# Swapping nanobody side chains against an anti-sigma factor antagonist

Our target was an anti-sigma factor antagonist from Cyanophyceae.

Target sequence: MPPIATNSIVKVVRPSDSLNGNKINSFLKEVSEAISTETKAVLINLQDVIFMDSSGLGAIVSAFKTVCSVGVRFAICSINDQVKMLFELTGMDQVFDIFADQDEFVSKVLLS

Starting nanobody, numbered sequentially along the chain: EVQLVESGGGLVQAGGSLRLSCVASGITLGDSINAWYRQPPGNERDWVATIFFDFTFVADSVKGRFTVSRDNAKNTLYLQMNSLEPEDTATYYCWDLAPAIWGQGTLVTVSS

Every structure and every effect on binding here came from computation, not from experiment.

## Phe52 to Asp, Thr56 to Glu and Phe57 to Met

The binder with Phe52 to Asp, Thr56 to Glu and Phe57 to Met, all in CDR2, was predicted to bind less avidly than the starting design. Phe52 had rested on the target's helical Leu57, Gly58 and Val61, whereas Asp only grazed target Ser54. Met57 lost touch with target Lys65, although the backbone of Glu56 hydrogen-bonded to that lysine. A charge beside a greasy surface plausibly hurt, but this round could not separate the swaps. The parent sequence, meaning our best design so far, stayed unchanged.

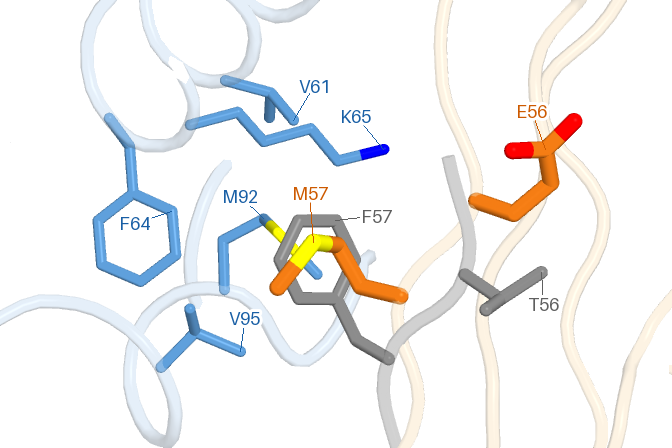
Phe57 to Met and Thr56 to Glu, old side chains gray and new ones orange, with target Val61, Phe64, Lys65, Met92 and Val95 in blue. In every panel, a dashed line is a polar contact in that particular model; the text goes by what most predictions agree on, which may be fewer bonds.

## Ile33 to Pro

Honestly, the Ile33 to Pro mutant looked like an improvement in the predictions. In CDR1, Ile33 had touched target Ser54 and Thr90. Proline kept Thr90, while the binder's Phe52 picked up Ser54. Perhaps the compact ring steadied the loop or made room for its neighbor. Pro33 was carried forward.

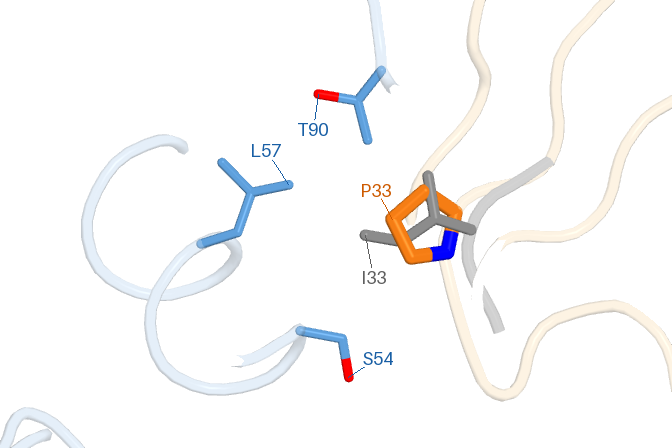
Ile33 to Pro, with target Ser54, Leu57 and Thr90.

## Leu97 to Ile

There was reason to expect that Leu97 to Ile made binding weaker. This CDR3 leucine had nestled against the target's helical Leu86, while isoleucine merely brushed target Ser54, Leu86 and Thr90. The two side chains are equally large and similarly greasy, so shape probably mattered. Leu97 stayed.

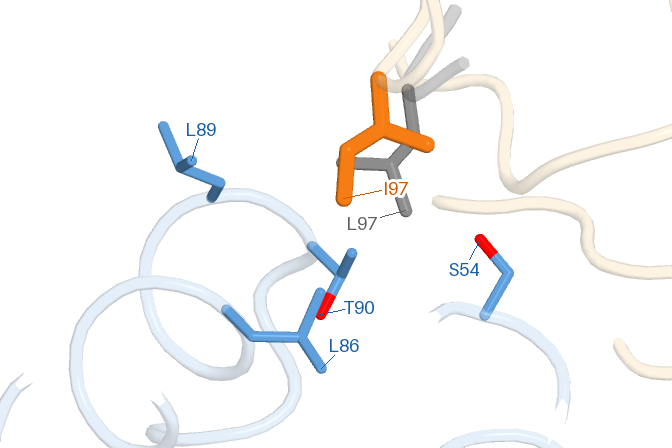
Leu97 to Ile, with target Ser54, Leu86, Leu89 and Thr90.

## Leu97 to Pro

The Leu97 to Pro swap was predicted to leave the binder far less able to bind. The contact with target Leu86 vanished, and proline found no lasting replacement. Its ring probably lacked the reach and may have bent CDR3. New contacts from binder Pro33 and Trp47 did not compensate, and the swap was dropped.

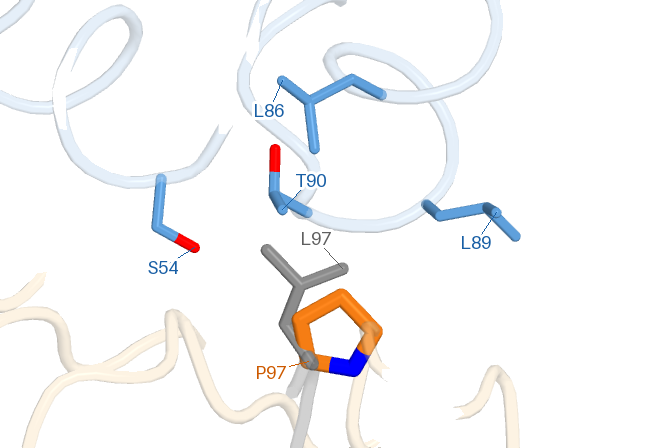
Leu97 to Pro, with target Ser54, Leu86, Leu89 and Thr90.

## Thr50 to Gly, Phe52 to Met and Phe55 to Gln

With Thr50 to Gly, Phe52 to Met and Phe55 to Gln, the binder was expected to bind far less avidly than the parent sequence. Thr50, in CDR2, had hydrogen-bonded to the backbone of target Thr90 and leaned on target Met92. Glycine did neither. Met52 shifted onto target Val61, Thr90 and Met92, and Gln55 lost target Ser62. Any of these could have contributed, and none was kept.

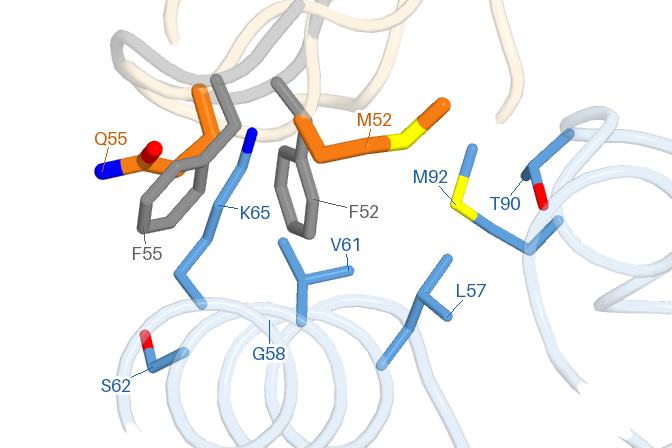
Phe52 to Met and Phe55 to Gln, with target residues including Val61, Ser62, Thr90 and Met92.

## Thr50 to Val

The Thr50 to Val mutant looked like a step backward in the calculations. Valine has nearly threonine's shape, with a methyl in place of the hydroxyl. It touched target Thr90 but lost both the hydrogen bond to that backbone and the contact with target Met92. That suggested the hydroxyl was doing real work, and Thr50 remained.

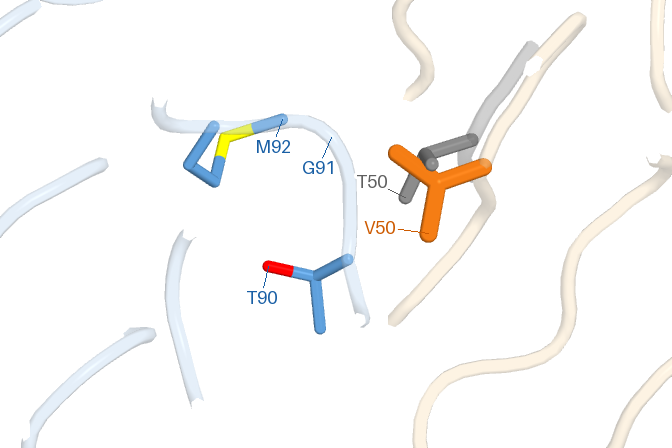
Thr50 to Val, with target Thr90, Gly91 and Met92.

## Phe52 to Val

There was reason to expect that Phe52 to Val made binding much stronger. In the parent sequence, the ring lay across target Ser54, Leu57 and Gly58. Valine settled on target Leu57 and Val61, a wholly hydrophobic match. Meanwhile, binder Trp47 gained target Met92 and Val95, and binder Thr50 pressed against target Thr90. The smaller side chain may have let its neighbors seat more snugly. Val52 joined the parent sequence.

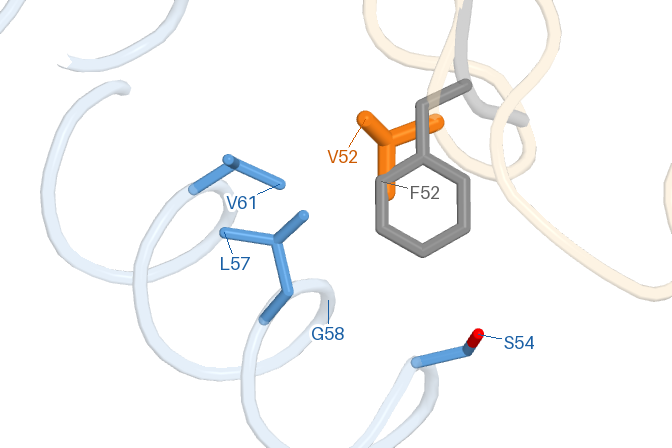
Phe52 to Val, with target Ser54, Leu57, Gly58 and Val61.

## Phe57 to Ile

Phe57 to Ile was computed to leave the binder much less able to bind. Phenylalanine had spanned two helical stretches of the target, with Val61, Phe64 and Lys65 on one side and Met92 and Val95 on the other. Isoleucine reached only the latter, apparently too short to bridge the gap. Phe57 was retained.

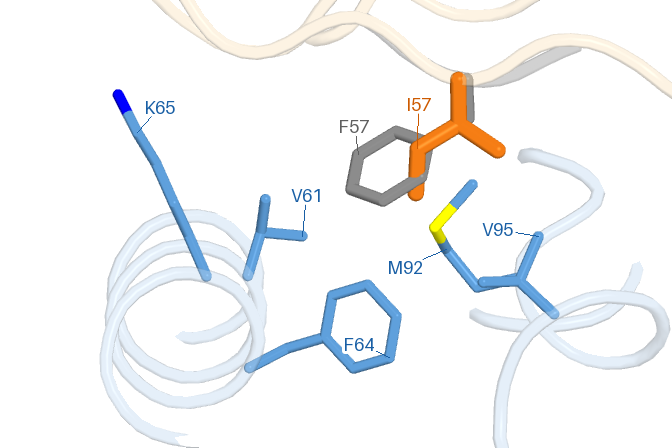
Phe57 to Ile, with target Val61, Phe64, Lys65, Met92 and Val95.

## Ser32 to Gln, Pro33 to Gln and Phe53 to Thr

The binder carrying Ser32 to Gln, Pro33 to Gln and Phe53 to Thr was predicted to bind far less avidly than the parent sequence. Gln33 gained a hydrogen bond to the backbone of target Ser54 but left target Thr90. Gln32 made no lasting contact, and Thr53 gave up the ring's hold on target Ser55 and Gly58. Binder Val52 also lost target Leu57. The lost packing seemingly outweighed the new bond, and the set was discarded.

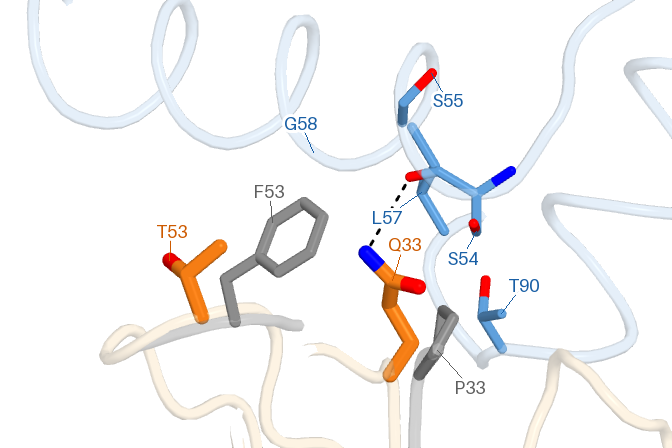
Pro33 to Gln and Phe53 to Thr, with target Ser54, Ser55, Leu57, Gly58 and Thr90.

## Pro99 to Ser

Honestly, the Pro99 to Ser mutant looked like a wash in the model. Neither side chain at this CDR3 position consistently reached the target, so there was presumably little to gain or lose. The parent sequence kept proline.

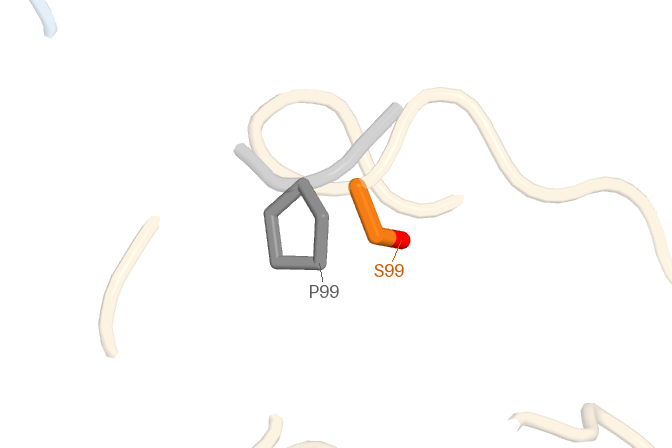
Pro99 to Ser, with no target residue near enough to draw.

## Phe55 to Gln

There was reason to expect that Phe55 to Gln, now on its own, made binding weaker. The CDR2 ring had covered target Val61, Ser62 and Lys65, and glutamine kept only Val61 and Lys65. A flexible amide probably suited the valine and the lysine's hydrocarbon stem less well than a flat, nonpolar face did. Phe55 stayed.

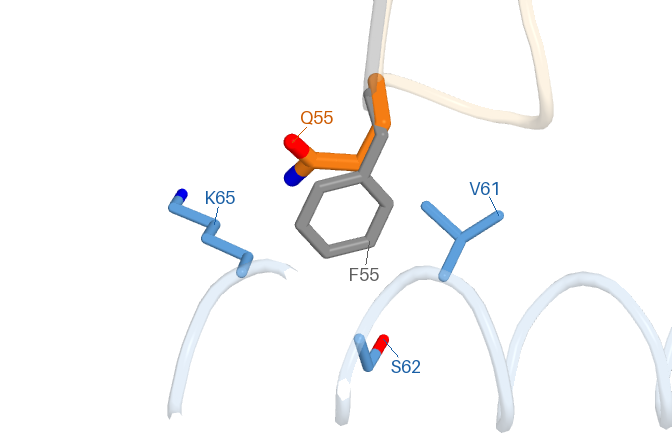
Phe55 to Gln, with target Val61, Ser62 and Lys65.

## Asp54 to Glu, Ala98 to Asn and Ala100 to Asn

Together, Asp54 to Glu in CDR2 and Ala98 to Asn and Ala100 to Asn in CDR3 were predicted to leave the binder better able to bind. None of these positions held a persistent target contact before or after, so the contacts did not explain the gain, and no single swap could take credit. All three were carried forward.

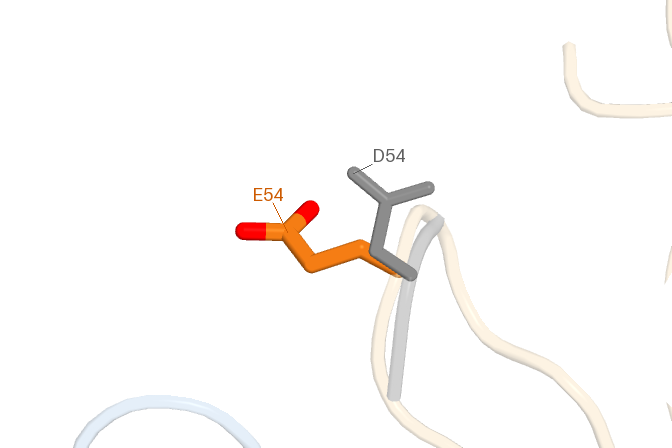
Asp54 to Glu, with no target residue close enough to show.

## Phe57 to Tyr

The binder with Phe57 to Tyr was expected to bind far less avidly than the parent sequence. Tyrosine kept target Val61, Phe64, Met92 and Val95 but lost Lys65. Nearby, binder Thr50 let go of target Met92, and binder Val52 of target Leu57. The added hydroxyl may have fitted this greasy site poorly and nudged CDR2 out of place. The swap was dropped.

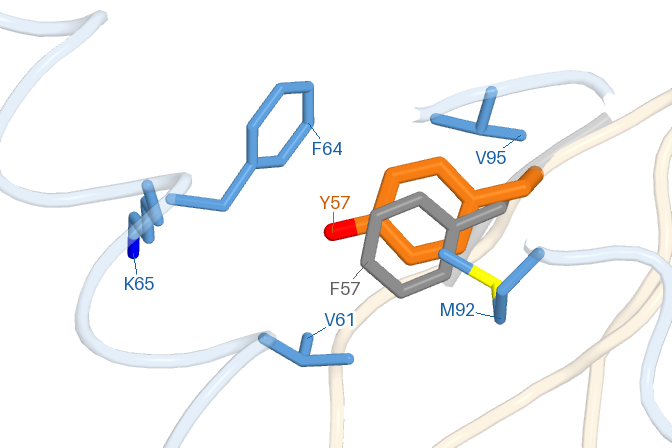
Phe57 to Tyr, with target Val61, Phe64, Lys65, Met92 and Val95.

## Gly30 to Glu, Phe53 to Leu and Thr56 to Gly

The mutant combining Gly30 to Glu, Phe53 to Leu and Thr56 to Gly looked like a wash in the predictions. Position 30 stayed off the interface. Leu53 kept target Gly58 but lost target Ser54 and Ser55, and position 56 lost its backbone hydrogen bond to target Lys65. Those contacts may have been dispensable, or the swaps may have offset one another. The parent sequence stood.

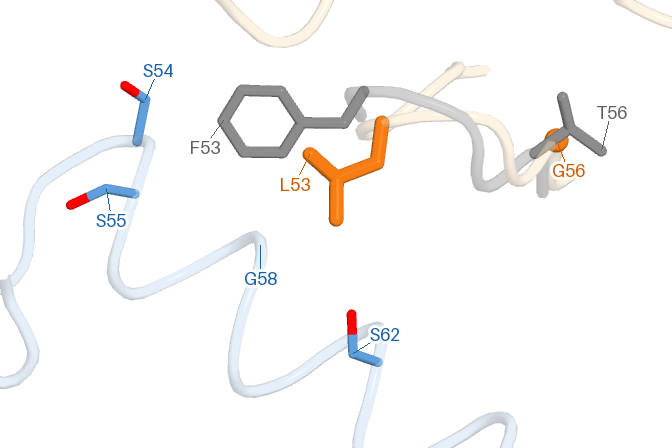
Phe53 to Leu and Thr56 to Gly, with target Ser54, Ser55, Gly58 and Ser62.

## Phe53, Phe55 and Phe57 to Met

There was reason to expect that swapping Phe53, Phe55 and Phe57 to Met made binding weaker. The methionines covered much the same surface, but neither Met55 nor Met57 held target Lys65, and binder Thr50 no longer nestled against target Thr90 and Met92. Flexible chains seemed an imperfect substitute for rigid rings, though this round could not say where. The phenylalanines stayed.

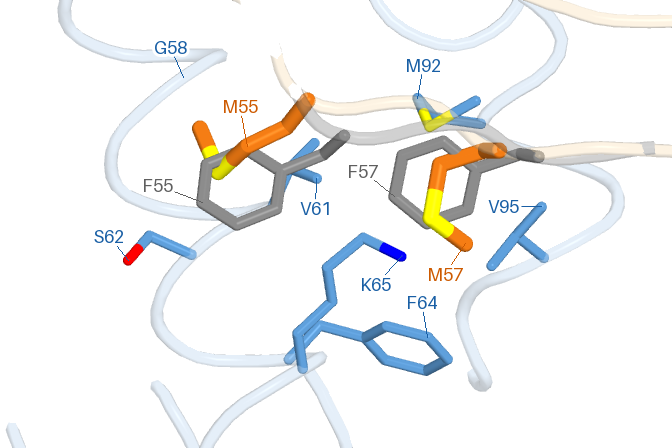
Phe57 to Met and Phe55 to Met, with target residues including Val61, Phe64, Lys65 and Met92.

## Thr50 to Leu

Thr50 to Leu was modelled as leaving the binder far less able to bind. Leucine still touched target Thr90 and Met92 but could not supply the hydrogen bond. Binder Pro33, Val52 and Phe53 also lost contacts, which suggested that extra bulk pried the surfaces apart. That could explain why leucine cost more than valine had. Thr50 was kept.

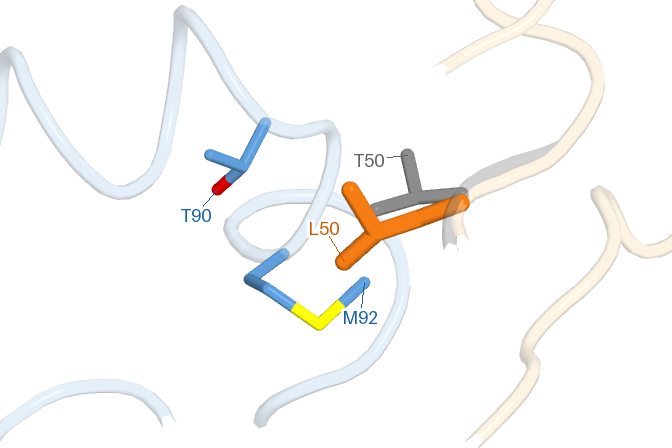
Thr50 to Leu, with target Thr90 and Met92.

## Pro33 to Leu, Thr50 to Gln and Phe55 to Gly

With Pro33 to Leu, Thr50 to Gln and Phe55 to Gly, the binder was predicted to bind far less avidly than the parent sequence. It could not be placed reliably on the target, so its new contacts were unknown. The swaps enlarged two residues facing target Thr90 and removed the ring over target Val61, Ser62 and Lys65, perhaps combining crowding with a gap. None survived.

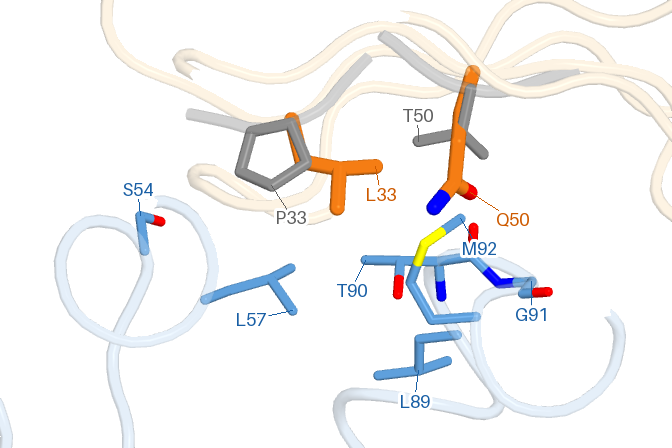
Thr50 to Gln and Pro33 to Leu, laid onto the earlier design's pose, with target residues including Ser54, Leu57, Thr90 and Met92.

## Ser32 to Arg

Honestly, the Ser32 to Arg mutant looked like a step backward in the model. This CDR1 serine had only skimmed target Ser54, and arginine found no stable partner. Binder Pro33 traded target Thr90 for Leu57, while binder Val52 lost target Val61. The long, charged side chain may have unsettled its neighbors. Ser32 remained.

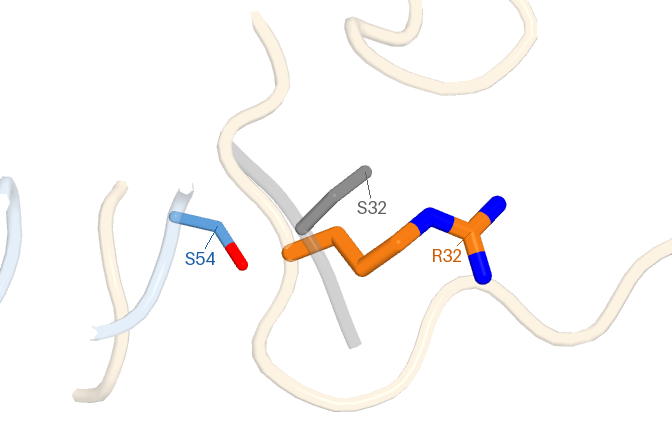
Ser32 to Arg, with target Ser54.

## The resulting design and what the target wanted

The best design carried Ile33 to Pro, Phe52 to Val, Asp54 to Glu, Ala98 to Asn and Ala100 to Asn. It was predicted to bind far better than the start, with a confidently modelled interface.

Final sequence: EVQLVESGGGLVQAGGSLRLSCVASGITLGDSPNAWYRQPPGNERDWVATIVFEFTFVADSVKGRFTVSRDNAKNTLYLQMNSLEPEDTATYYCWDLNPNIWGQGTLVTVSS

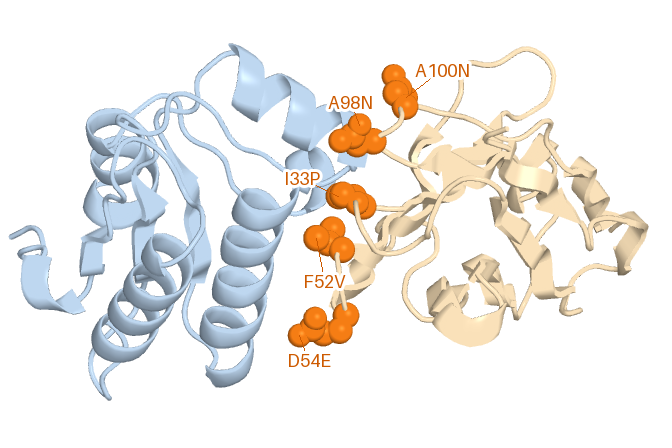
The whole final complex, target pale blue and binder pale orange, with side chains that differ from the start as orange spheres.

So what did this target want? The predictions favored a closely fitted, largely hydrophobic CDR2. Binder Phe57 bridged the target's Val61 and Met92 regions, binder Phe55 covered target Val61, Ser62 and Lys65, and a small Val52 met target Leu57 and Val61. At binder position 50, they favored threonine, compact and able to hydrogen-bond to the backbone of target Thr90.

Around that core, they favored binder Pro33 against target Ser54 and Thr90, and binder Leu97 against target Leu86. The binder's framework Tyr37 and Trp47 and its CDR3 Trp95 also engaged the target between Leu89 and Val95, but were never varied. Binder Glu54, Asn98 and Asn100 helped as a group, for unclear reasons.

The predictions argued against shortening the binder's Phe57 or giving it a hydroxyl, putting an amide at position 55, replacing Thr50 with a purely greasy residue, reshaping Leu97, or placing arginine at position 32. Even a similar side chain often cost predicted binding, so fit appeared to matter as much as hydrophobicity.